Side-chain substitutions in a minibinder against a Methylophilus STAS domain protein

The site on this Methylophilus STAS domain-containing protein posed a problem of mixed chemistry. Its largely helical surface presented leucine, methionine and other nonpolar side chains among polar and charged groups, so a binder had to bury hydrocarbon without depriving those groups of hydrogen-bonding partners. All structures and outcomes described here were computed, and none was measured.

Target sequence: MINTNEARCALTFSGELNIYNVAETLAQIKAEMSKTLPIYVDLSEVDEADAAGLQILMAIRLHTLSHGLAFQLENPSEAVMALIELSDMAGFFGVTQVLTDIAA

Starting binder sequence: DEEEEEADEEEEEIDAEIIEKVKKKLEQILKKIGVDPNDEEVEQILSLFFSALKVVLKEAERNGIDPDKLEEKIDKLLEVFGWILEIVEELKDD

The 94-residue binder met the target through its second and third helices. Each variant was built on, and compared with, the best design up to that point, called the template. Mutations always refer to the binder.

1. V80W/I84Y ranked far lower than the starting design and was discarded. In helix 3, Val80 had rested against target Val22 and Gln55, and Ile84 against target Gln55 and Ala59. The variant could not be placed reliably on the target. The aromatic rings may have been too bulky, but their separate effects were unresolved.

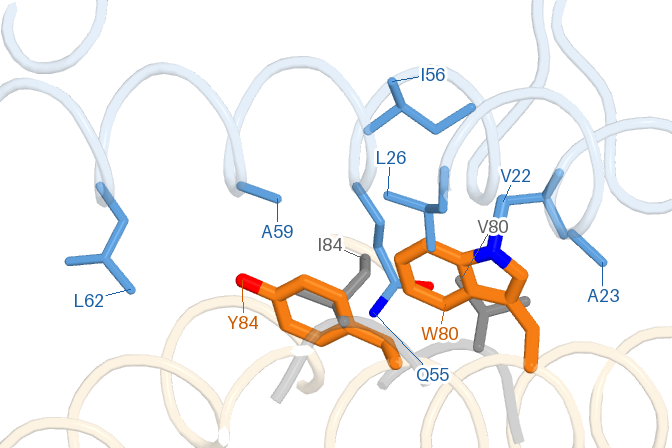
V80W/I84Y near target Val22, Gln55 and Ala59, with old side chains gray, new ones orange and target residues blue. These views use one predicted model apiece and draw its polar contacts as dashes; the text counts only contacts that most of the models share.

2. I45L/S51R, in helix 2, was predicted to bind more tightly and became the template. Leu45 preserved the contact of isoleucine with target Leu62. Arg51 touched target Met89, as serine had, but also reached far enough to hydrogen-bond to the backbone of target Ser87. Binder Ile84 additionally met target Leu26. The new bond offered a plausible explanation, although neither mutation was tested alone.

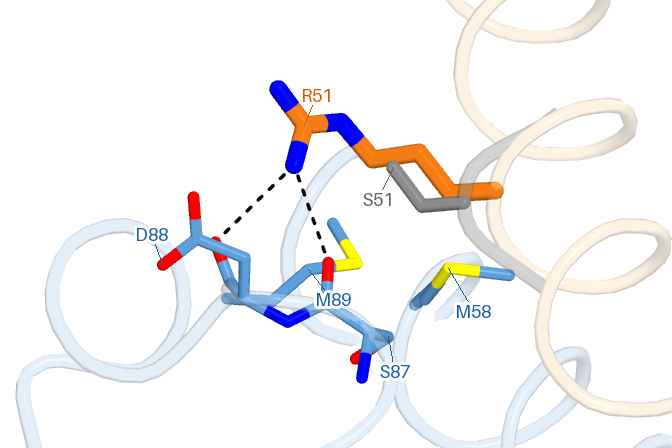
S51R beside target Ser87, Asp88 and Met89.

3. V55M/L91M was inferior by the score and was dropped. In helix 2, Met55 gained target Leu54 and Leu83 and kept Leu86, but lost the contact of valine with Ser87. In helix 3, Met91 added target Met33 to Lys35 and His63 but gave up a backbone hydrogen bond to Lys35. Binder Leu48 and Lys58 also parted from target Leu62 and Leu86, respectively. Either of the longer, more flexible side chains could have disturbed the fit.

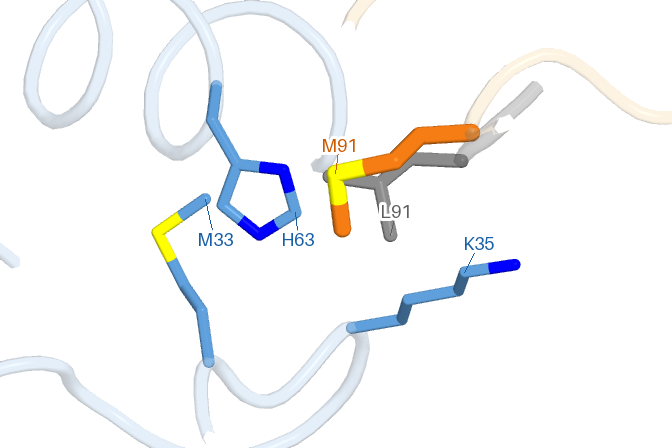
L91M among target Met33, Lys35 and His63.

4. E41D left predicted binding unchanged and was not adopted. Glu41, in helix 2, had hydrogen-bonded to target Ser66, whereas the shorter aspartate only grazed Ser66 and Leu62. Binder Leu48 also lost target Met89. The hydrogen bond apparently contributed little, perhaps because water could replace it.

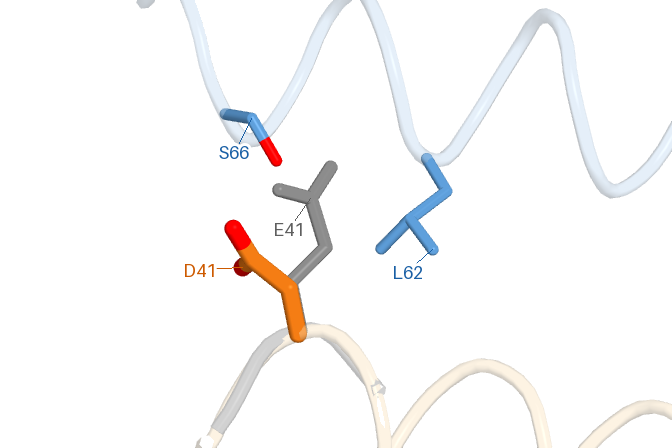
E41D near target Leu62 and Ser66.

5. Q44A ranked about level with the template, which was retained. Alanine still touched target Leu62 from helix 2, suggesting that the glutamine amide was dispensable.

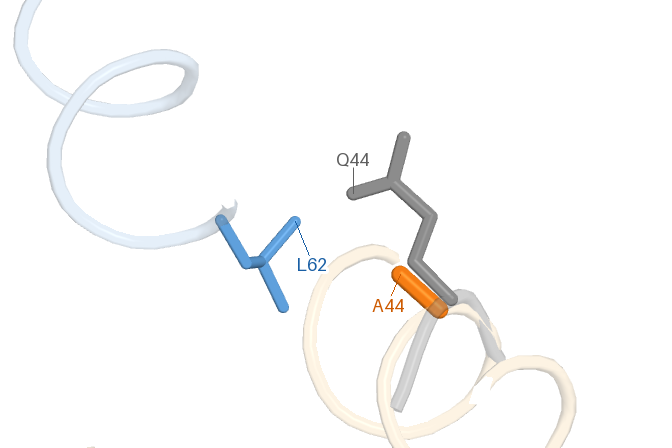
Q44A next to target Leu62.

6. With L77N, predicted binding was improved, and the mutation was carried forward. Leu77, in helix 3, had lain against target Ala51 and Gln55, with its backbone hydrogen-bonded to Gln55. Asparagine kept that bond and added side-chain hydrogen bonds to Gln55 and the backbone of target Ala52. An amide can both donate and accept such bonds, and so probably suited these polar groups better than hydrocarbon did. Elsewhere, binder Glu41 met target Leu62 and binder Phe49 met target Gln55, while binder Leu48 lost target Met89.

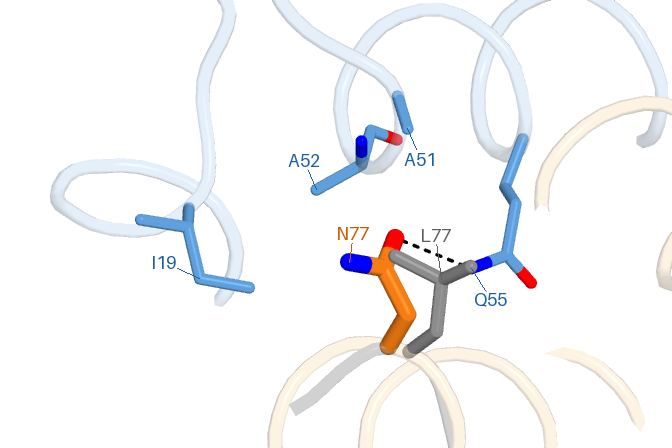
L77N beside target Ala51, Ala52 and Gln55.

7. V80T made no appreciable difference to the ranking and was set aside. Threonine, which closely resembles valine in shape, retained target Val22 and Gln55 and added Ala52. Its hydroxyl was tolerated but found no hydrogen-bonding partner on the target.

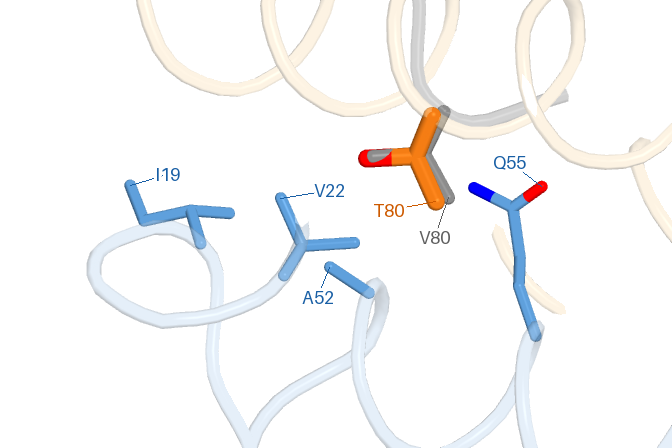
V80T among target Val22, Ala52 and Gln55.

8. For D93F, predicted binding was unchanged, and the template stood. At the end of helix 3, aspartate and phenylalanine alike only brushed target Lys35, leaving the ring little surface to cover.

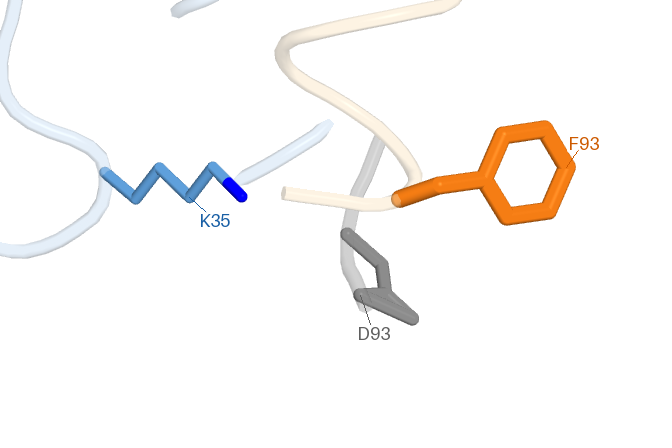
D93F near target Lys35.

9. V80H was predicted to bind far more weakly and was rejected. Histidine kept the contacts of valine, added target Ile19 and Ala52, and hydrogen-bonded to target Gln55, while binder Asn77 lost its bond to the Ala52 backbone. The added contacts did not explain the decline. Given the tolerance of threonine and the result with tryptophan in variant 1, a ring may have been too large for this position.

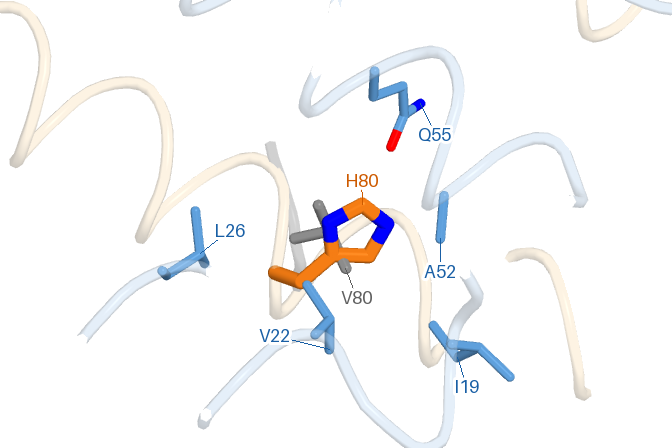
V80H among target Ile19, Val22, Ala52 and Gln55.

10. K58R was neither superior nor inferior by the score and was not kept. Lys58, in helix 2, had leaned against target Leu86, which arginine scarcely reached. The charge was conserved, and the loosened contact seemed to matter little.

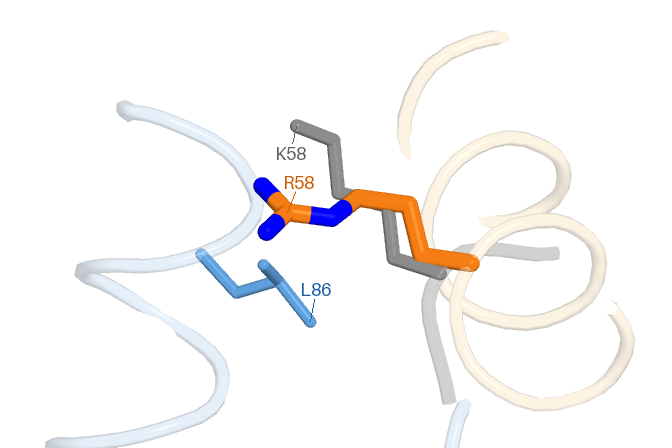
K58R beside target Leu86.

11. F49T ranked about the same as the template and was passed over. Phe49, in helix 2, had touched target Gln55, whereas threonine made no persistent contact. Binder Glu41 lost target Leu62, and binder Asn77 again lost its bond to target Ala52. That bond therefore seemed inessential, and its loss was unlikely to account alone for variant 9.

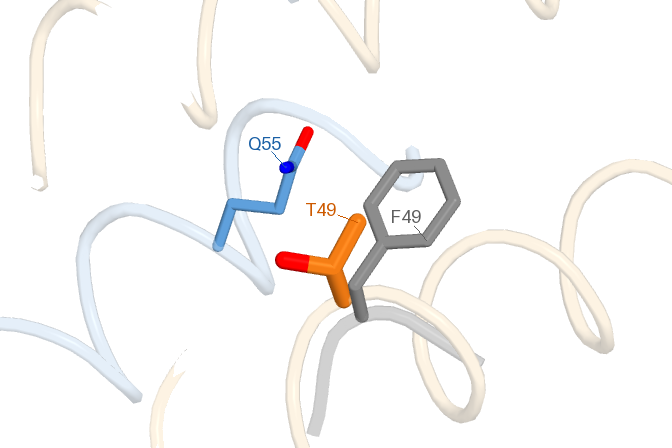
F49T near target Gln55.

12. Predicted binding was reduced by N77G/D93E, and the pair was discarded. Gly77 preserved only the backbone hydrogen bond to target Gln55, and Glu93 lost even the marginal contact with target Lys35. Binder Glu41 and Ala52 separated from target Leu62 and Gln55, respectively. Removal of the amide was the likelier cause, perhaps compounded by the tendency of glycine to destabilize helices.

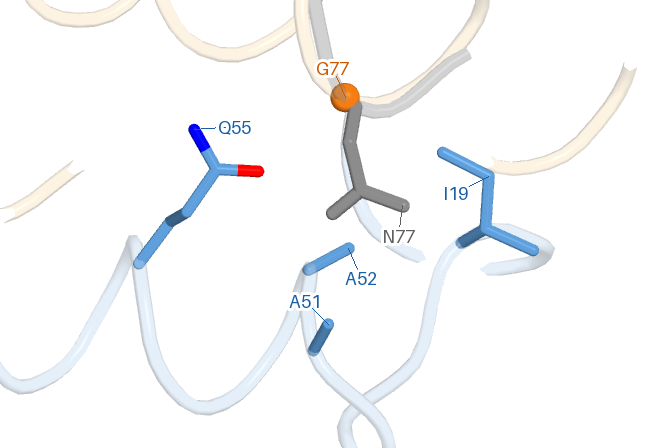
N77G beside target Ala51, Ala52 and Gln55.

13. E59F did not shift predicted binding and was not adopted. In helix 2, glutamate had only skimmed target Leu83 and Leu86, and phenylalanine settled against both. Although the ring matched these leucines chemically, the closer contact brought no evident benefit.

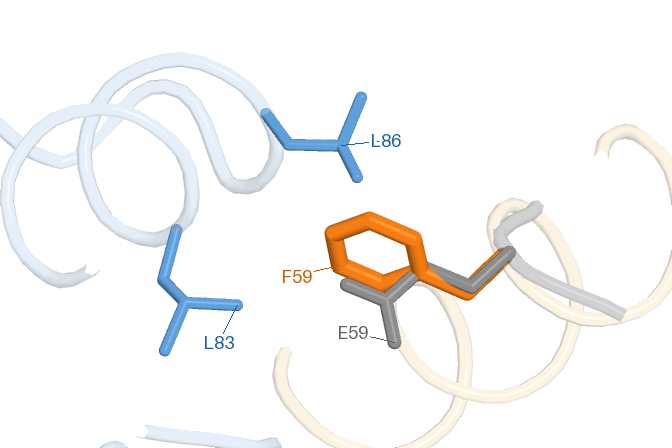
E59F near target Leu83 and Leu86.

14. D93E alone ranked alongside the template, which remained in place. Like aspartate, glutamate stayed at the fringe of target Lys35 without forming a salt bridge. This result pointed to N77G as the source of the decline in variant 12.

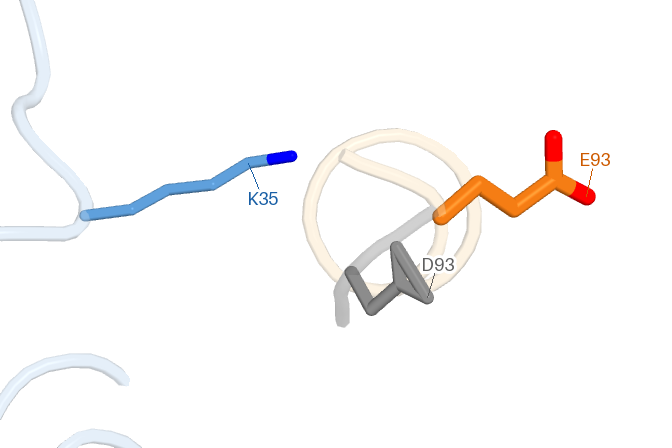
D93E near target Lys35.

15. D93I gave essentially the same predicted binding and was not retained. Isoleucine, like aspartate, hardly reached target Lys35, and a new hydrogen bond from binder Lys58 to the backbone of target Leu86 conferred no advantage. Position 93 thus appeared indifferent to charge and shape.

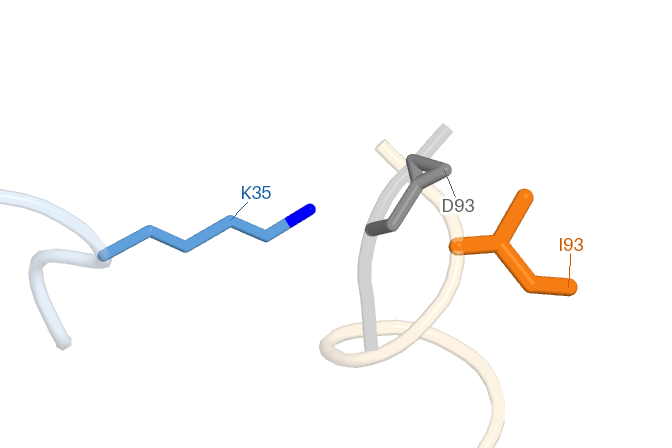
D93I near target Lys35.

16. A52V was superior by the score and became the template. In helix 2, alanine had touched target Gln55, and valine reached Met58 as well. Binder Phe81 gained contact with Met58 and a backbone hydrogen bond to Gln55, and binder Arg51 drew against target Ser87. Meanwhile, binder Glu41, Gln44 and Leu45 all left target Leu62. The added methyl groups probably filled space beside Met58 and reseated the binder slightly.

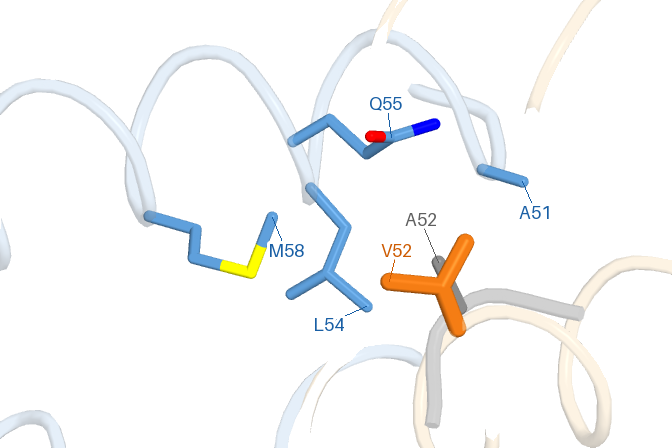
A52V beside target Gln55 and Met58.

17. V80T, repeated on the Val52 template, again left predicted binding unchanged and was not kept. Threonine reproduced the contacts of valine with target Val22 and Gln55, consistent with size mattering more than polarity here.

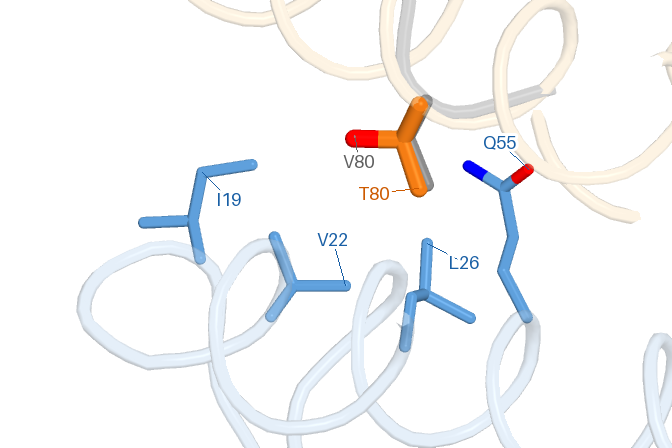
V80T beside target Val22 and Gln55.

The best design overall was variant 16, carrying I45L/S51R/A52V/L77N. It ranked far higher than the starting design, and its interface was predicted with confidence.

Final binder sequence: DEEEEEADEEEEEIDAEIIEKVKKKLEQILKKIGVDPNDEEVEQLLSLFFRVLKVVLKEAERNGIDPDKLEEKIDKNLEVFGWILEIVEELKDD

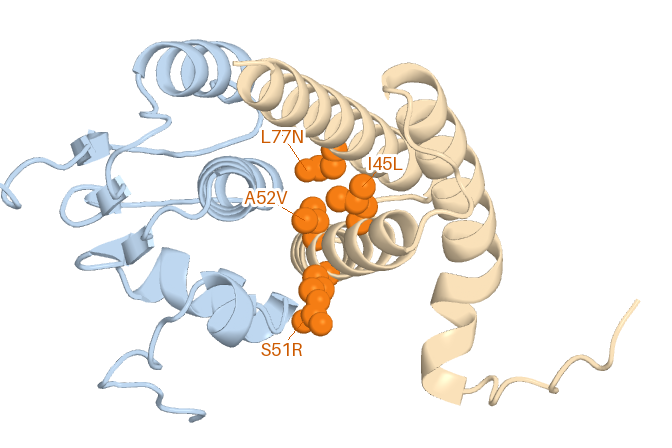
The final complex, with the target pale blue, the binder pale orange and side chains that differ from the start as orange spheres.

The predictions favored a binder that surrounded target Gln55 with closely fitting side chains. At binder position 77 they preferred asparagine, whose amide hydrogen-bonded to Gln55, over leucine or glycine. They favored valine over alanine at 52, against target Gln55 and Met58, and a small branched residue, valine or threonine, at 80, against target Val22 and Gln55. Arginine at 51, introduced together with Leu45, ultimately formed a salt bridge and a hydrogen bond with target Asp88.

Around this center, binder Val55 met target Ala51, Leu86 and Ser87, binder Trp83, Ile84 and Ile87 covered target Leu26, and binder Leu91 lay against target Lys35 and His63. Binder Glu90 and Asp94 formed salt bridges with target Lys30 and Lys35, respectively, although none of these positions was varied alone. The substitutions tried at 41, 44, 49, 58, 59 and 93 had little effect. The predictions argued against a ring at 80, glycine at 77, and the pairs V80W/I84Y and V55M/L91M, and suggested that additional contacts did not by themselves make a better design.